User: The target is mouse WD repeat-containing protein 54 (Wdr54), and the binder is a nanobody. Where do they meet?

Target: MFRRERSIPLRSSAAALSNNLSVLQLPARDLTHFGVVHGPSAQLLSAAPEGVPLAQRQLHVKEGAGVSPPLITQVHWCVLPFRVLLVLTSHRGIQMYESDGSVMVYWHALDSGDASSVQAMFARGIAASVHFICVGTCSGRVLVFDIPAKGPNIVLSEELAGHQTPITDIATERAQGQDGVADMVTADDSGVLCVWRSGPEFTLLTRIPGFGVPCPSVQLWQGIVAAGYGNGQVRLYDASTGALHVQISAHARTISALDLAPEVGKLLSAAEDTFVHIWKLNRNPESGSIEVEHCHGECISDTQVCGARFCDPLGSSFAVTGYDLAEILRFGTV

Starting binder: EVQLLESGGGEVQPGGSLRLSCAASGFTFSSNDISWYRQAPGKQREWVSTIRSGGYTNYAESVKGRFTISRDNAKNTLYLQMSSLRAEDTAVYYCAKYPDYWSLSYDHWGQGTLVTVKP

Model: The site spans a short target helix, P27 to R29, and neighbouring strands and loops. The binder's CDR2 sits by target D30 and E50, while CDR3 grips R29 and lays large side chains across the strands. Numbering is sequential along each chain, not an antibody scheme. All structures and binding changes here are computed predictions, not measurements. The best design so far serves as the template for each mutant.

User: Do T50F, Y98E and Y101V leave the target bound more firmly than the starting template does?

Model: No, less firmly, by prediction. In the template, CDR2's T50 grazes target D30. In CDR3, Y98 lies against target R29 and hydrogen-bonds to its backbone, and Y101 covers target L31, L54 and A55. The mutant cannot be placed reliably. Losing two aromatic rings may matter, but no mutation can be singled out.

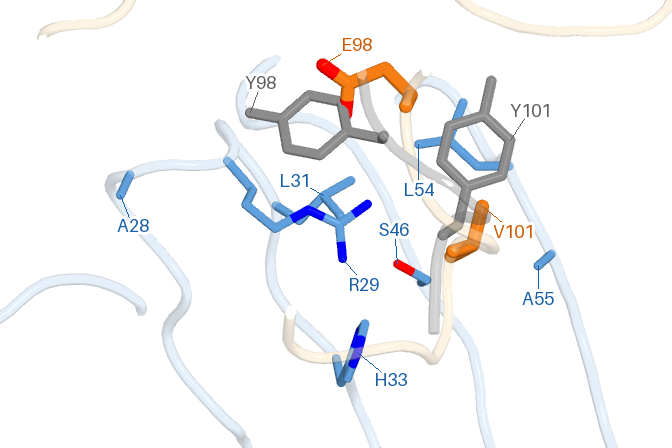
Y101V and Y98E near target R29, L31, L54 and A55, with old side chains gray, new ones orange and target residues blue. Throughout, dashed lines are the polar contacts of just the one model drawn; the discussion ignores those that don't recur across predictions.

User: What would you expect from Y56K, Y98Q and W102Y?

Model: Expect weaker binding. The template's Y56, in CDR2, rests against target E50, and Y98 holds target R29. CDR3's W102 nestles among target H33, L44 to S46, A55 to R57 and D100. A smaller tyrosine may fill that space poorly, though the mutant's pose is too uncertain to tell.

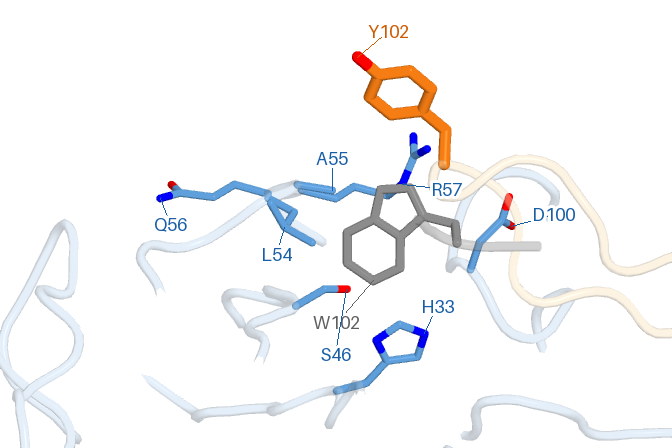
W102Y among target H33, S46, A55, Q56, R57 and D100.

User: Are D33E, K97R, P99S, S105E and Y106M bad news for binding?

Model: No, predicted binding rises greatly, and this becomes the template. In CDR1, D33 has no stable contact, whereas E33, one carbon longer, forms a salt bridge with target R29. The four new CDR3 residues make no lasting contact, so light touches on target R29 and A28 disappear. Binder Y56 gains a hydrogen bond to target D30, while framework Y37 and W47 lose contacts. The salt bridge is a plausible cause, but five mutations arrive together.

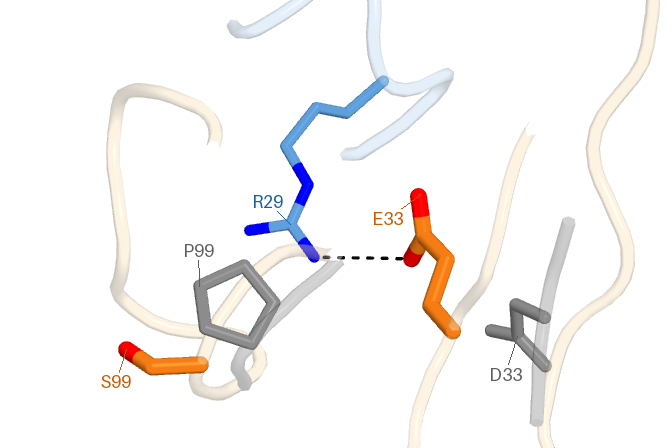
D33E and P99S with target R29.

User: Evaluate N32Y, T50Q and Y56H: better binder, worse or equivalent?

Model: Equivalent, as modelled, so the template stays. CDR1's position 32 remains off the target, and Q50 only brushes target A28 to D30. H56 keeps tyrosine's hydrogen bond to target D30 but leaves E50, which also loses its salt bridge with binder R52. New contacts between binder W47 and target A28 may compensate.

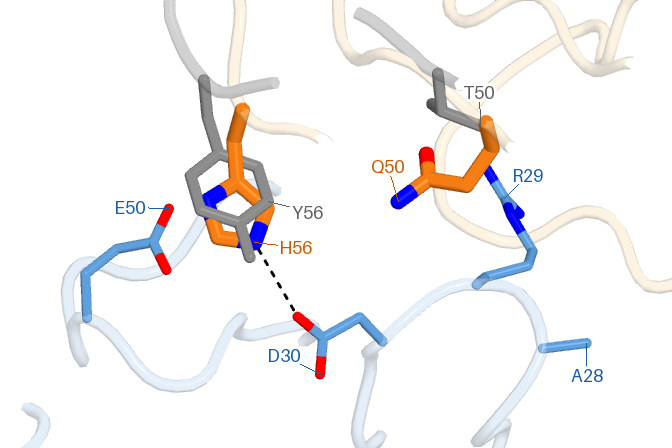
Y56H and T50Q with target A28, R29, D30 and E50.

User: Would it bind better or worse after N32Y, G54R and Y56H?

Model: Neither, it is predicted to be similar, and the template stands. Binder positions 32 and 54 make no stable contact before or after. H56 again bonds to target D30, and binder R52 again loses target E50. Binder N58 gains hydrogen bonds to the backbone of target P27 and A28, perhaps an even trade.

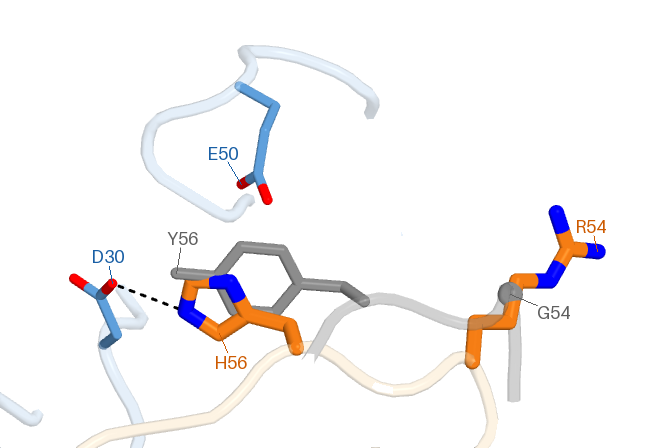
Y56H and G54R with target D30 and E50.

User: Does the N32Y, Y56H and A60L mutant bind less well than the template?

Model: No, it is predicted to bind better, and all three carry forward. H56, whose ring has two nitrogens, now hydrogen-bonds to both target D30 and E50. Binder E33, W47 and R52 settle against target R29, A28 and L54, respectively. Neither Y32 nor framework L60 engages the target, so their part is unclear.

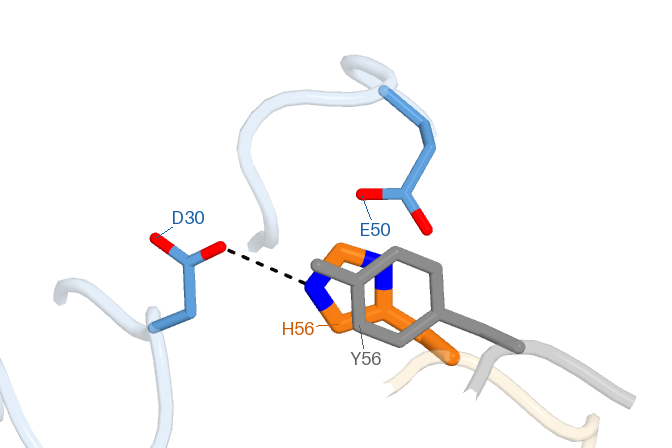
Y56H with target D30 and E50.

User: I'm curious whether S35N, T50H and L60A make the hold firmer.

Model: No, the computed hold is weaker, so the template is kept. T50 skims target A28, whereas H50 leans on target D30, and those added contacts of binder E33, W47 and R52 vanish, although others form. Position 35 in CDR1 and position 60 stay off the target, so any effect of theirs is presumably indirect.

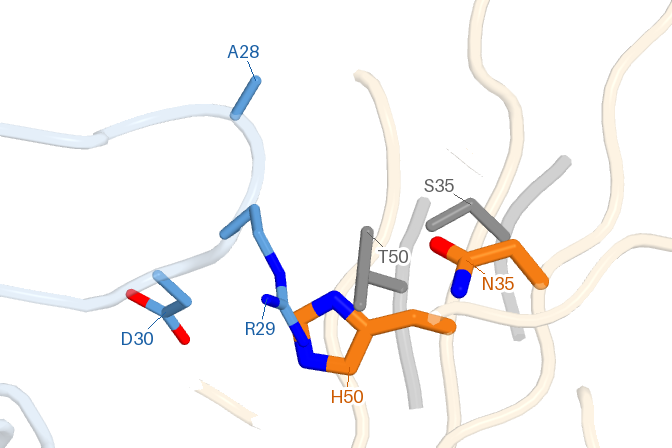
T50H and S35N with target A28, R29 and D30.

User: What should I expect if N58W and Y98D are applied?

Model: Expect much weaker binding. The template's N58, in CDR2, hydrogen-bonds to the backbone of target P27 and A28, and Y98 lies along target R29. No dependable pose emerges for the mutant. Tryptophan may be too bulky to replace the small amide, and aspartate lacks a flat ring for arginine to rest on.

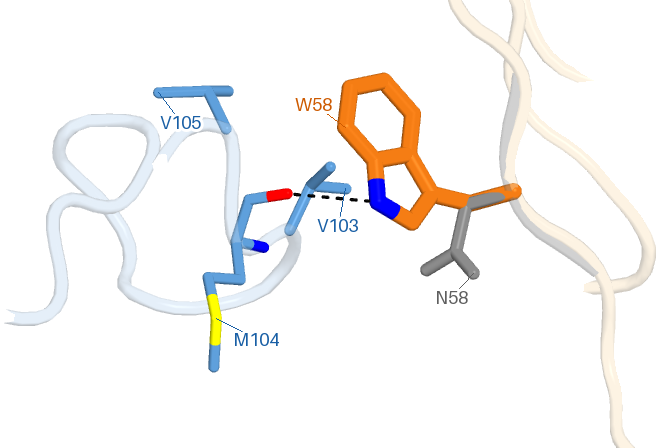
N58W near target V103, M104 and V105, with the old binder laid onto the new pose.

User: Real talk, are T50H and L60A bad news?

Model: No, good news: predicted binding rises, making this the template. H50 trades threonine's slight touch on target A28 for a place against R29, though a few contacts elsewhere lapse. The earlier mutant carrying this pair differs only by S35N, so that mutation appears harmful here, perhaps by steering H50 toward target D30.

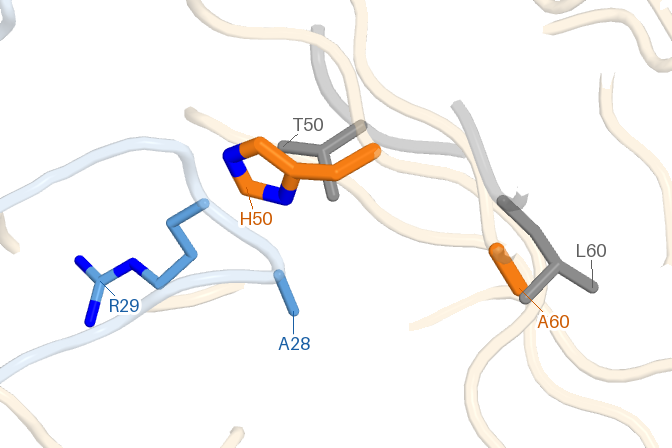
T50H and L60A with target A28 and R29.

User: How do H56R, W102N and S103E rate: better, worse or equivalent?

Model: Far worse, in the prediction. The template's H56 bonds to target D30, W102 spans the strands, and the backbone of CDR3's S103 bonds to target R29. The mutant's placement is uncertain. Swapping a broad indole for a small polar amide is a likely cost, though the other mutations may contribute.

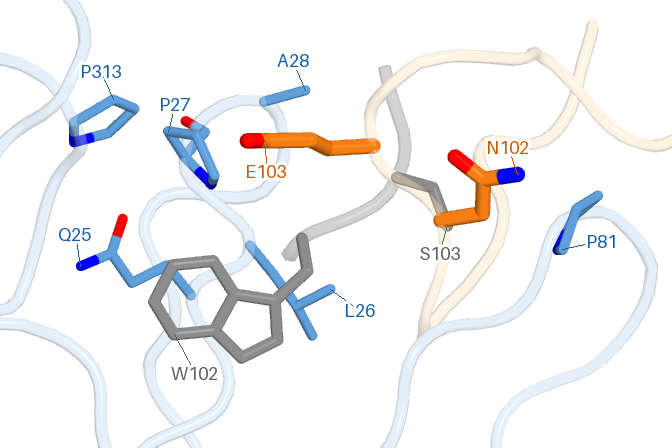
W102N and S103E near target Q25, L26, P27 and A28, with the old binder overlaid on the new pose.

User: Is binding better or worse after H50Y alone?

Model: Much worse, as modelled. H50 lies against target R29, while Y50 instead touches and hydrogen-bonds to target D30. Meanwhile binder H56 loses its bond to D30, R52 its salt bridge with target E50, and W47 its contact with target A28. The larger ring seems to disrupt its neighbours, costing more than the new bonds return.

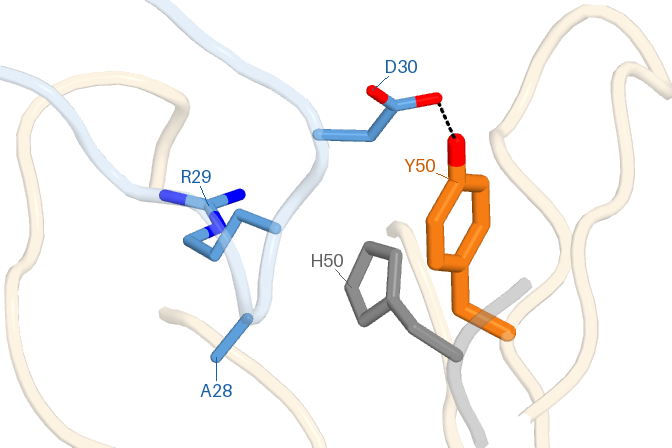
H50Y with target A28, R29 and D30.

User: Does the H108V mutant bind less well than the template?

Model: No, about as well, by prediction, and the template is unchanged. Neither side chain at this CDR3 position engages the target, which probably explains the tolerance.

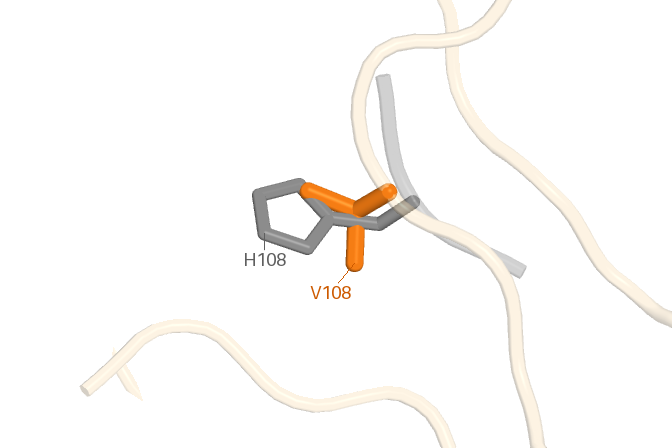
H108V, with no target residue close enough to draw.

User: Do I34M, S103A, M106L and H108V leave the target more firmly bound?

Model: Yes, slightly, as computed, and this becomes the template. A103 keeps serine's hydrogen bond to target R29, since that bond uses the binder's backbone and needs no hydroxyl. Position 34 in CDR1 and positions 106 and 108 in CDR3 remain off the target. The contacts do not explain the small gain.

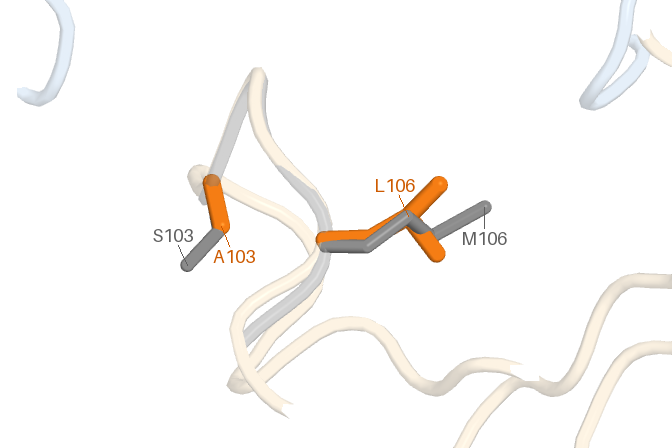
S103A and M106L, with no target residue near enough to show.

User: What would you expect with H50E and Y101M?

Model: Expect far weaker binding. The template's H50 rests against target R29, while Y101 covers target L54 and bonds to R29 through its backbone. The mutant has no trustworthy pose. Glutamate might be repelled by target D30, and flexible methionine may replace a flat ring poorly, but the two effects cannot be separated.

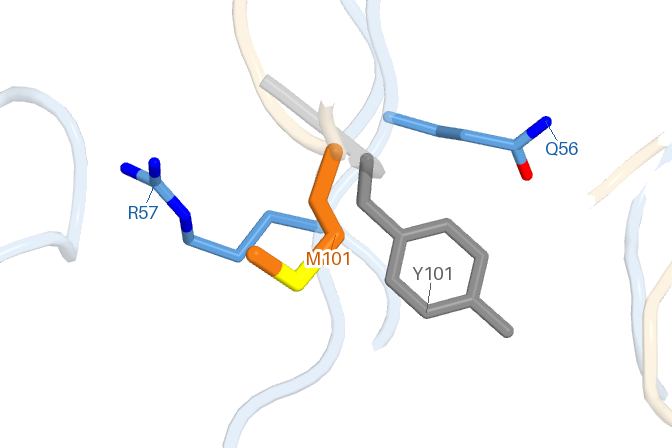
Y101M near target Q56 and R57, with the old binder superimposed on the new pose.

User: Which design comes out best overall?

Model: The current template, with a confidently modelled interface and far better predicted binding than the start. It carries N32Y, D33E, I34M, T50H, Y56H, K97R, P99S, S103A, S105E, Y106L and H108V.

Final binder: EVQLLESGGGEVQPGGSLRLSCAASGFTFSSYEMSWYRQAPGKQREWVSHIRSGGHTNYAESVKGRFTISRDNAKNTLYLQMSSLRAEDTAVYYCARYSDYWALELDVWGQGTLVTVKP

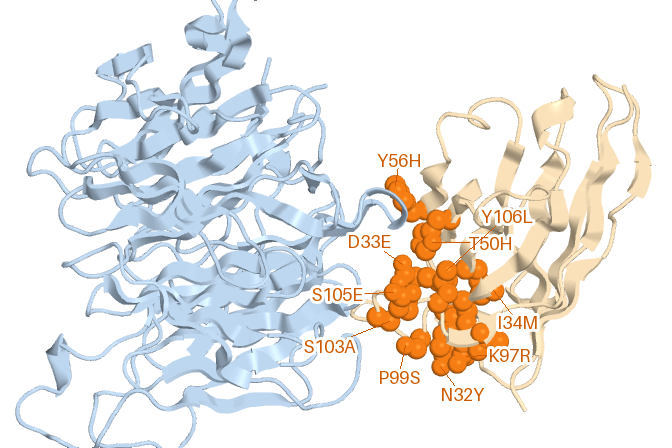
The whole final complex, target pale blue and binder pale orange, with side chains that differ from the start as orange spheres.

User: What does this target want from a binder?

Model: The predictions favor surrounding target R29 with a glutamate at binder position 33, rings at H50 and Y98, and backbone hydrogen bonds from binder positions 100, 101 and 103, where a small side chain suffices. They favor hydrogen-bond donors in CDR2: R52 and H56 for target E50 and D30, and a compact N58 for the helix backbone. CDR3 supplies the nonpolar surface, with W102 across the strands, Y101 on target L54, and L104 against target L24, L26 and V84.

The clearest things to avoid are tyrosine at binder position 50 and asparagine at 35 alongside H50. Every mutant replacing binder N58, Y98, Y101 or W102 also has weaker predicted binding, though always with other mutations present, so keeping those four is the cautious choice.